# Fitting a helical minibinder to an archaeal redoxin

The surface covered by this 84-residue minibinder combined helices and loops, with aromatic side chains scattered among polar and charged ones. It belonged to a redoxin domain-containing protein from Archaea.

Target sequence: MALRIGQKVPDFALPDSDGKALSLDELTEQGSLLIAFFPFAFSGTCDKEMCTFRDGFGTLESSGSRLVGISVDSVYSLRAFSQTYGLQFPLLSDFNKKVTKLYGVLQDPWVGLSYKGVAKRSVFLVDKKGILRYRWVTDVPSEEPPYPEVMRAVQKLSP

Starting binder: DEEDARLAREARALLRRYGREEVLRMVERARARLRAAPDADSDENRAIQGALLGFKQALEDGTGSEDDEEFLRDLMRALYDAEN

Here is the predicted structure of the unmutated complex.
Amino acid sequence: MALRIGQKVPDFALPDSDGKALSLDELTEQGSLLIAFFPFAFSGTCDKEMCTFRDGFGTLESSGSRLVGISVDSVYSLRAFSQTYGLQFPLLSDFNKKVTKLYGVLQDPWVGLSYKGVAKRSVFLVDKKGILRYRWVTDVPSEEPPYPEVMRAVQKLSP
Amino acid sequence: DEEDARLAREARALLRRYGREEVLRMVERARARLRAAPDADSDENRAIQGALLGFKQALEDGTGSEDDEEFLRDLMRALYDAEN
């Protein structure tokens, strides 16, 4: 079921690449949260996406928002991914796909992987009350988020 | 589930039988095979290479242990994926 704008998003607590659990409440404590789901680490499109968010990090921070990436990769893959590309925002492991399902972005088995599913590339902007304010989801694995649109949505929440 | 538990048991048996150094060498050989494969640049092959890099690091710094079911399961899955 697709989440709707104005809906309270599902709660979660997921391990980051160091194995430390981060919760939705902690991530929204100081402001809004931008959640970027991606299919799996080290794919070409995921590399481009994460680096694009990395390079725009100062704009997010000055807007008072935090950024997390979520995928079904293990914490070990995510640690290597974060270190390889110098990512300064947390990557969270949804290895059992529970949060991916709750957000309605689980994609059918990916061609060429033995996994039962991966996260669709998507962006969710959540305010400090846990309310969904922006949603973008694609069924096309090679489609990147509309970064200018996403950043405008973040800036609107942080007048 | 049942497959996850089986993978974890296999990885634990590997670690107990061969020790961390030999399992690290298995990971490195698997990475080398993937880099030499015709599809080395595919998204799937690169994902497996990256996962194995993560396991190499965990074996080296001691963060991966035989008491960590998720580490064990994920390690074994990555090694099996590297065989395909």

Every structure and outcome here was predicted computationally, and none was tested experimentally. Each mutant was made from the best design so far, the incumbent, and compared with it. Residues belong to the binder unless marked as the target's.

## Around target Y76 and S77

The D61->Y + F71->W mutant showed far weaker predicted binding. D61, on helix 3, had formed a salt bridge with target R79, while F71, on helix 4, had rested against target Y76. The mutant could not be placed reliably, so lost charge and added bulk were both only possible explanations.

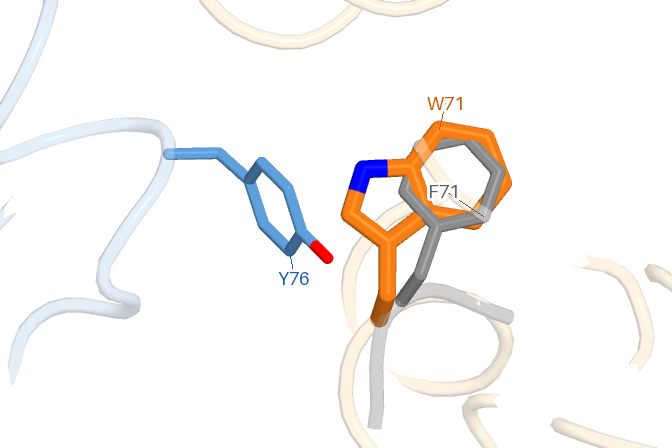
F71->W beside target Y76, overlaid on the earlier pose, with the old side chain gray, the new one orange and target residues blue. These views use one predicted model apiece and draw its polar contacts as dashes; some don't hold up in repeat predictions, and the text doesn't count them.

The T63->S mutant's predicted engagement with the target held about steady. This loop residue only grazed target Y76 and R79 with or without threonine's methyl group. The starting design remained the incumbent.

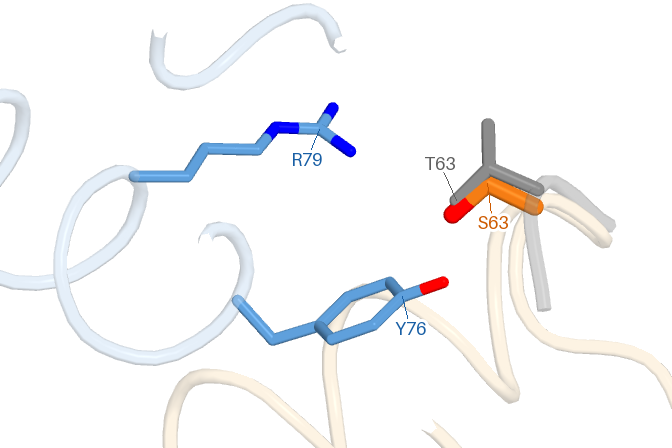
T63->S near target Y76 and R79.

With A51->L in place, the binder was predicted to underperform the incumbent. Leucine pressed against target S77, which alanine had only brushed, and A47 reached target L113. However, E44 lost target G112 and D74 lost target S74, suggesting that the larger side chain disturbed the surrounding fit.

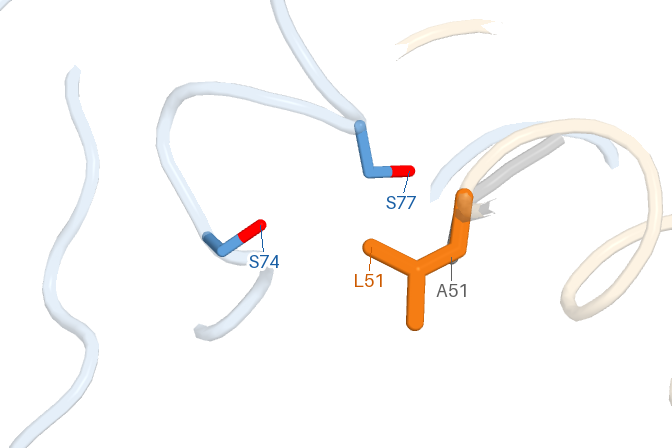
A51->L near target S74 and S77.

## The target's F95 and F40 loops

As for D74->E, the mutant was predicted to bind more tightly and became the incumbent. On helix 4, aspartate had touched target S74 and F95, whereas glutamate kept only F95. Its extra methylene may have positioned the charge more comfortably, but the contacts alone did not explain the gain.

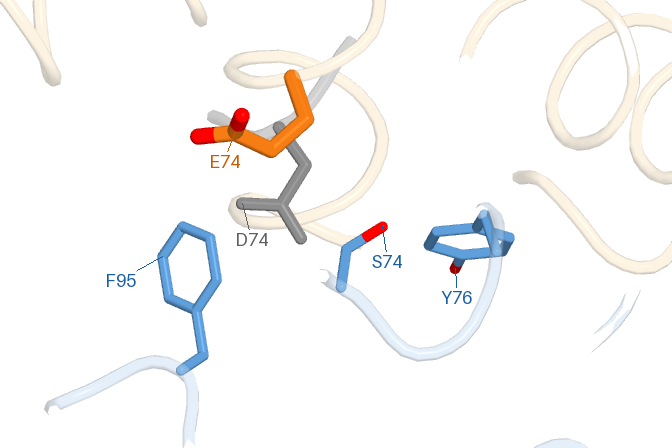
D74->E near target S74, Y76 and F95.

For A47->I + E70->V, computed binding improved, and both mutations were carried forward. Alanine had touched target F40; isoleucine also reached target S43 and L113. Valine settled against target F95, which glutamate had only skimmed. Branched hydrocarbons plausibly suited these largely nonpolar patches, although D43 lost its packing against target F40, and R46 against target F42. Neither mutation could be credited alone.

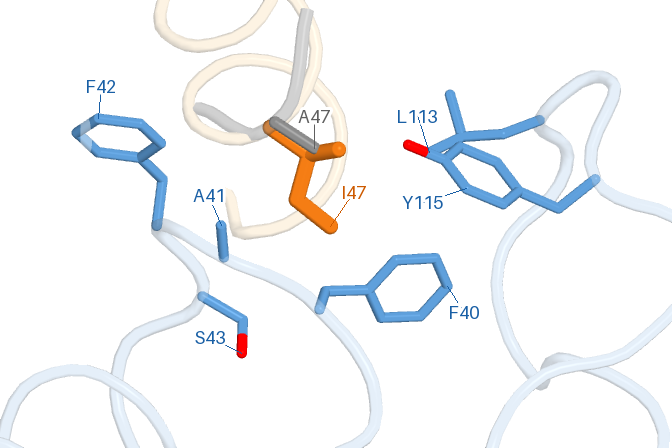
A47->I among target F40, S43, L113 and Y115.

## The contact face of binder helix 3

What G50->A + G54->A + F71->N + D81->T did was sharply reduce predicted binding, leaving no trustworthy pose. G50 had lain close to target F42, S77 and A80, and G54 to target Y76 and A80, perhaps leaving little room for methyl groups. The mutant also replaced the ring that met target Y76 and the aspartate that hydrogen-bonded to target S114, so the cause stayed unresolved.

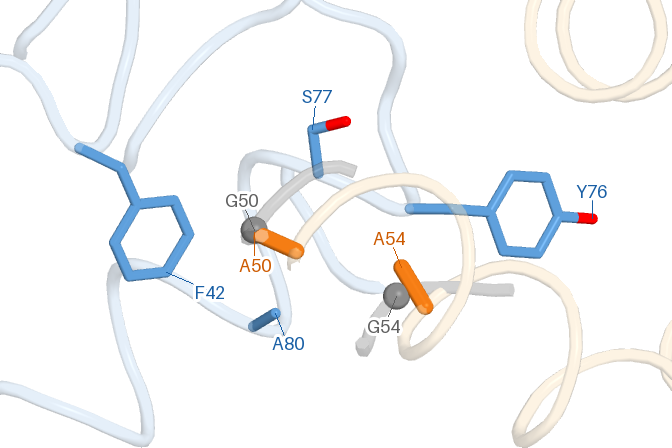
G50->A + G54->A near target F42, Y76, S77 and A80.

The A51->H mutant showed reduced predicted binding. Where alanine had brushed target S77, histidine leaned against target Y115 and hydrogen-bonded to it. Both leucine and histidine had now added contacts yet fared worse, suggesting that this position suited a small side chain.

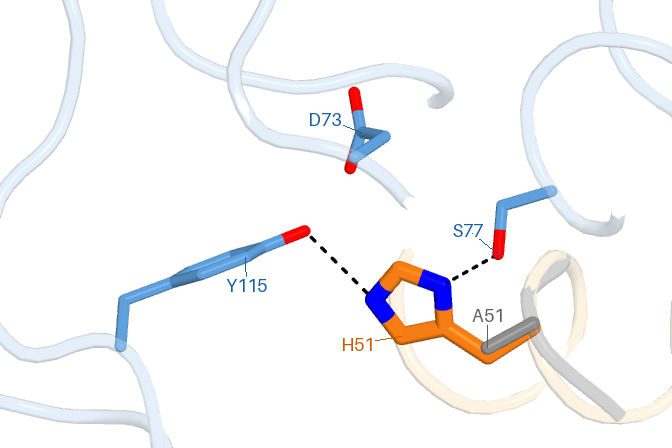
A51->H near target D73, S77 and Y115.

The R46->I mutant's modelled engagement fell steeply. Arginine had formed a salt bridge with target D47 and hydrogen bonds with target Y85 and the backbone of target F42. Isoleucine offered only nonpolar contact with target F40 and F42. Nearby, D43 traded target S43 and G44 for target F40 and W110, and I47 lost target S43. Arginine's long, charged side chain probably anchored this region.

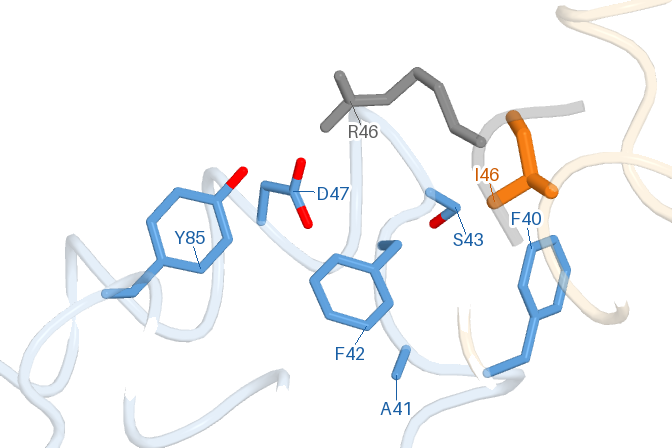
R46->I near target F40, F42, D47 and Y85.

## Across binder helices 3 and 4

With F55->L + T63->S + R73->I + M76->A in place, the binder far outperformed the incumbent in the predictions, and all four mutations were kept. L55 gave up phenylalanine's contact with target Y76, S63 still grazed target Y76 and R79, and position 76 had no steady target contact before or after. I73 met target F95, as arginine had, perhaps offering a better nonpolar partner.

Elsewhere, I47 gained target Y115, D68 nestled against target Y76, and E74 exchanged contact with target F95 for a hydrogen bond to target S74. The binder may have settled differently, but no mutation could be singled out; T63->S alone had earlier made little difference.

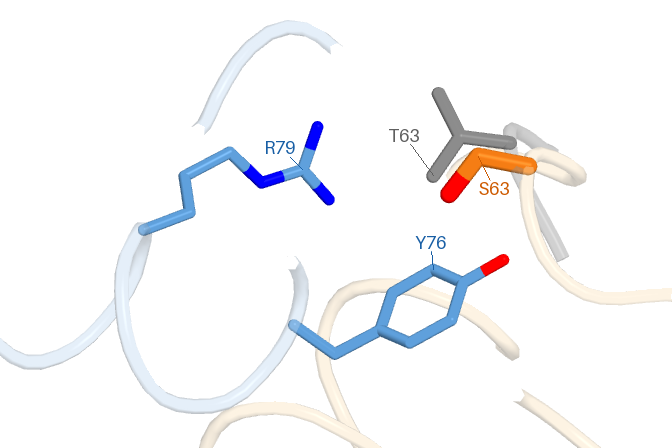
T63->S beside target Y76 and R79.

As for D43->E + Q57->W + D68->L + R77->V, the mutant was expected to bind far more loosely. E43 lost the hydrogen bond to the backbone of target G44, and W57 replaced a hydrogen bond to target Q83 with packing against target A80 and Q83. L68 let go of target Y76. Arginine had spanned target F95, S114 and Y115, whereas V77 scarcely reached S114. E74 and D81 also lost hydrogen bonds, so accumulated polar losses probably contributed.

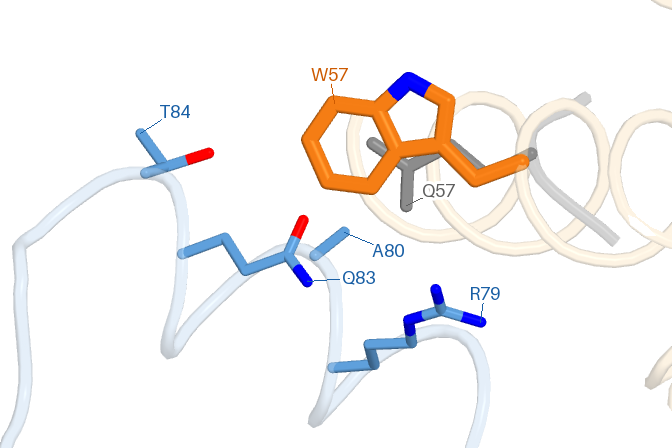
Q57->W near target R79, A80, Q83 and T84.

For D61->N + V70->D, predicted binding stayed about the same, and the incumbent stood. The salt bridge to target R79 disappeared, as did Q57's hydrogen bond to target Q83, while E3 reached target K116. D70 kept target F95 but lost target S74. Neither the bridge nor a nonpolar residue at 70 appeared essential, though opposing effects could have cancelled.

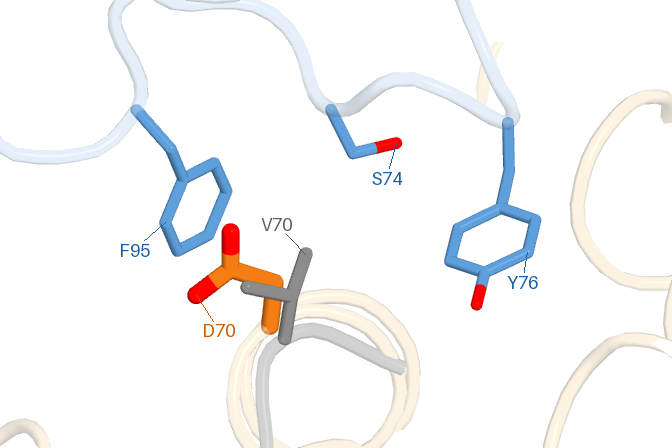
V70->D near target S74, Y76 and F95.

## The target's L113 loop, Y76 and F40 loop

What I48->V + D81->W did was leave computed binding roughly as it was, so neither was kept. The shorter valine nearly lost target L113. Tryptophan still touched that leucine but gave up aspartate's hydrogen bonds to target S114, while I47 lost target Y115 and R77 lost target S114. The contacts did not explain why these losses cost so little.

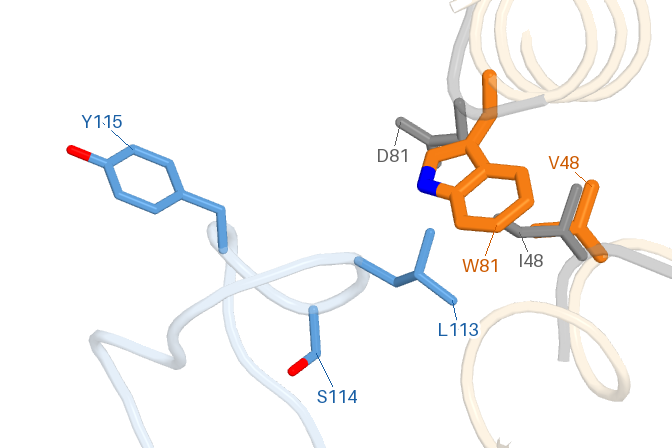
I48->V + D81->W near target L113, S114 and Y115.

The A58->W + F71->M mutant showed weaker predicted binding. Both positions still touched target Y76, and Q57 joined them, but D68 lost its hydrogen bond and packing there. Tryptophan may have crowded the tyrosine, or flexible methionine may have supported it less well than a ring.

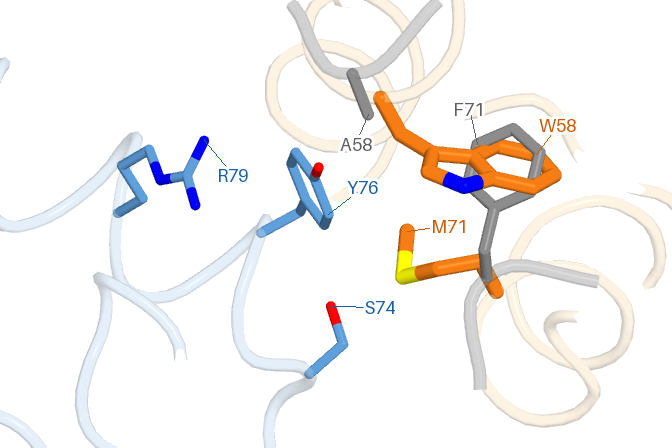
A58->W + F71->M near target S74, Y76 and R79.

The R46->Q + I47->A + A58->R + R77->D mutant's predicted engagement dropped drastically, and no dependable pose emerged. The mutations removed the charge paired with target D47, shortened the side chain between target F40 and L113, added bulk beside target Y76 and reversed the charge near target F95 and Y115. Losing R46 had hurt before, but any of these could have contributed.

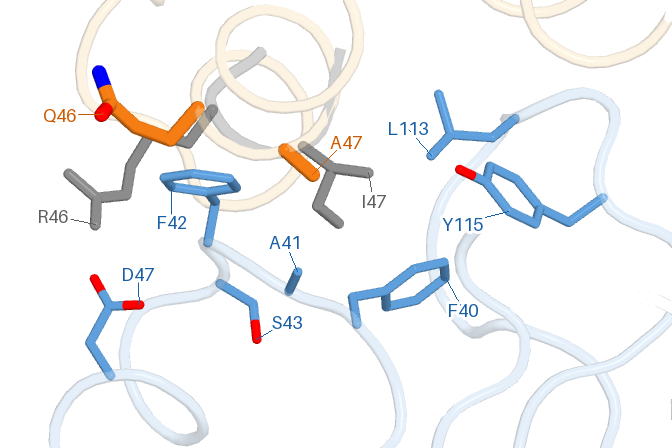
R46->Q + I47->A overlaid on the earlier pose, near target F40, F42, D47 and L113.

With I47->E + I48->L in place, the binder was predicted to roughly match the incumbent, which stayed. Glutamate kept target F40 and L113 and hydrogen-bonded to target Y115, perhaps offsetting its approach to the like-charged target D73. L48 lost target L113. Elsewhere, D43, R46 and E74 gained contacts with target phenylalanines, while E74 lost its hydrogen bonds to target S74 and S77.

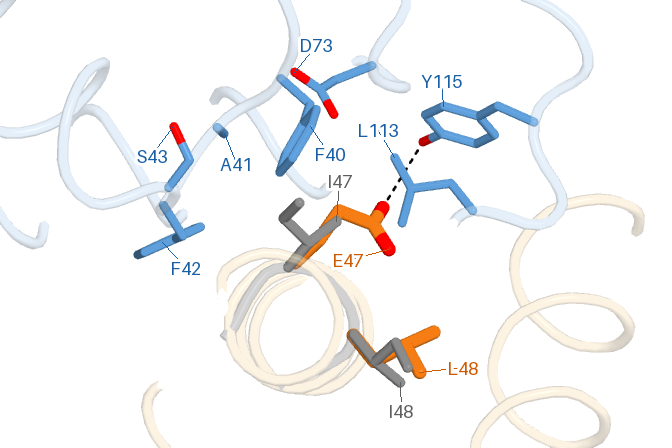
I47->E + I48->L near target F40, D73, L113 and Y115.

## The whole interface

The best design carried A47->I + F55->L + T63->S + E70->V + R73->I + D74->E + M76->A. It was predicted to bind far better than the start, with a confidently modelled interface.

Final binder: DEEDARLAREARALLRRYGREEVLRMVERARARLRAAPDADSDENRIIQGALLGLKQALEDGSGSEDDEVFLIELARALYDAEN

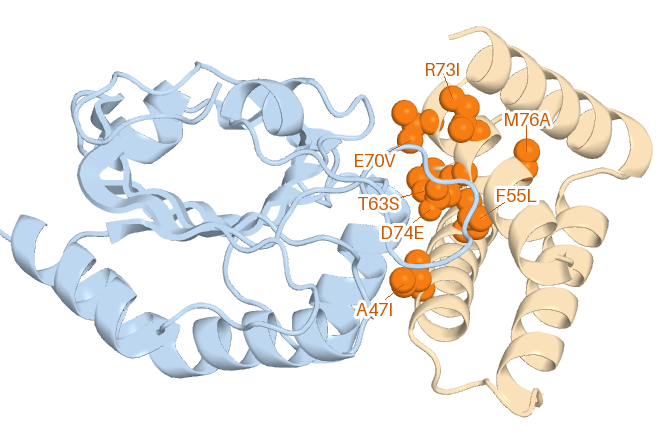
The final complex, with the target pale blue, the binder pale orange and side chains that differ from the start as orange spheres.

On helix 3, the predictions favored arginine at 46, paired with target D47 and the backbone of target F42. Position 47 appeared to suit a side chain long enough to reach target F40 and L113. Around target Y76, the favored arrangement was a small A58, a hydrogen-bonding D68 and an aromatic F71, although these were only changed in combinations. Along helix 4, glutamate beat aspartate at 74, and the best design set V70, I73 and a long R77 against target F95.

Positions 48, 61, 63, 70 and 81 tolerated the substitutions tried in neutral mutants. The predictions argued against enlarging A51 or trading R46's polar bonds for nonpolar contact and, less certainly, against adding bulk at G50, G54 or A58.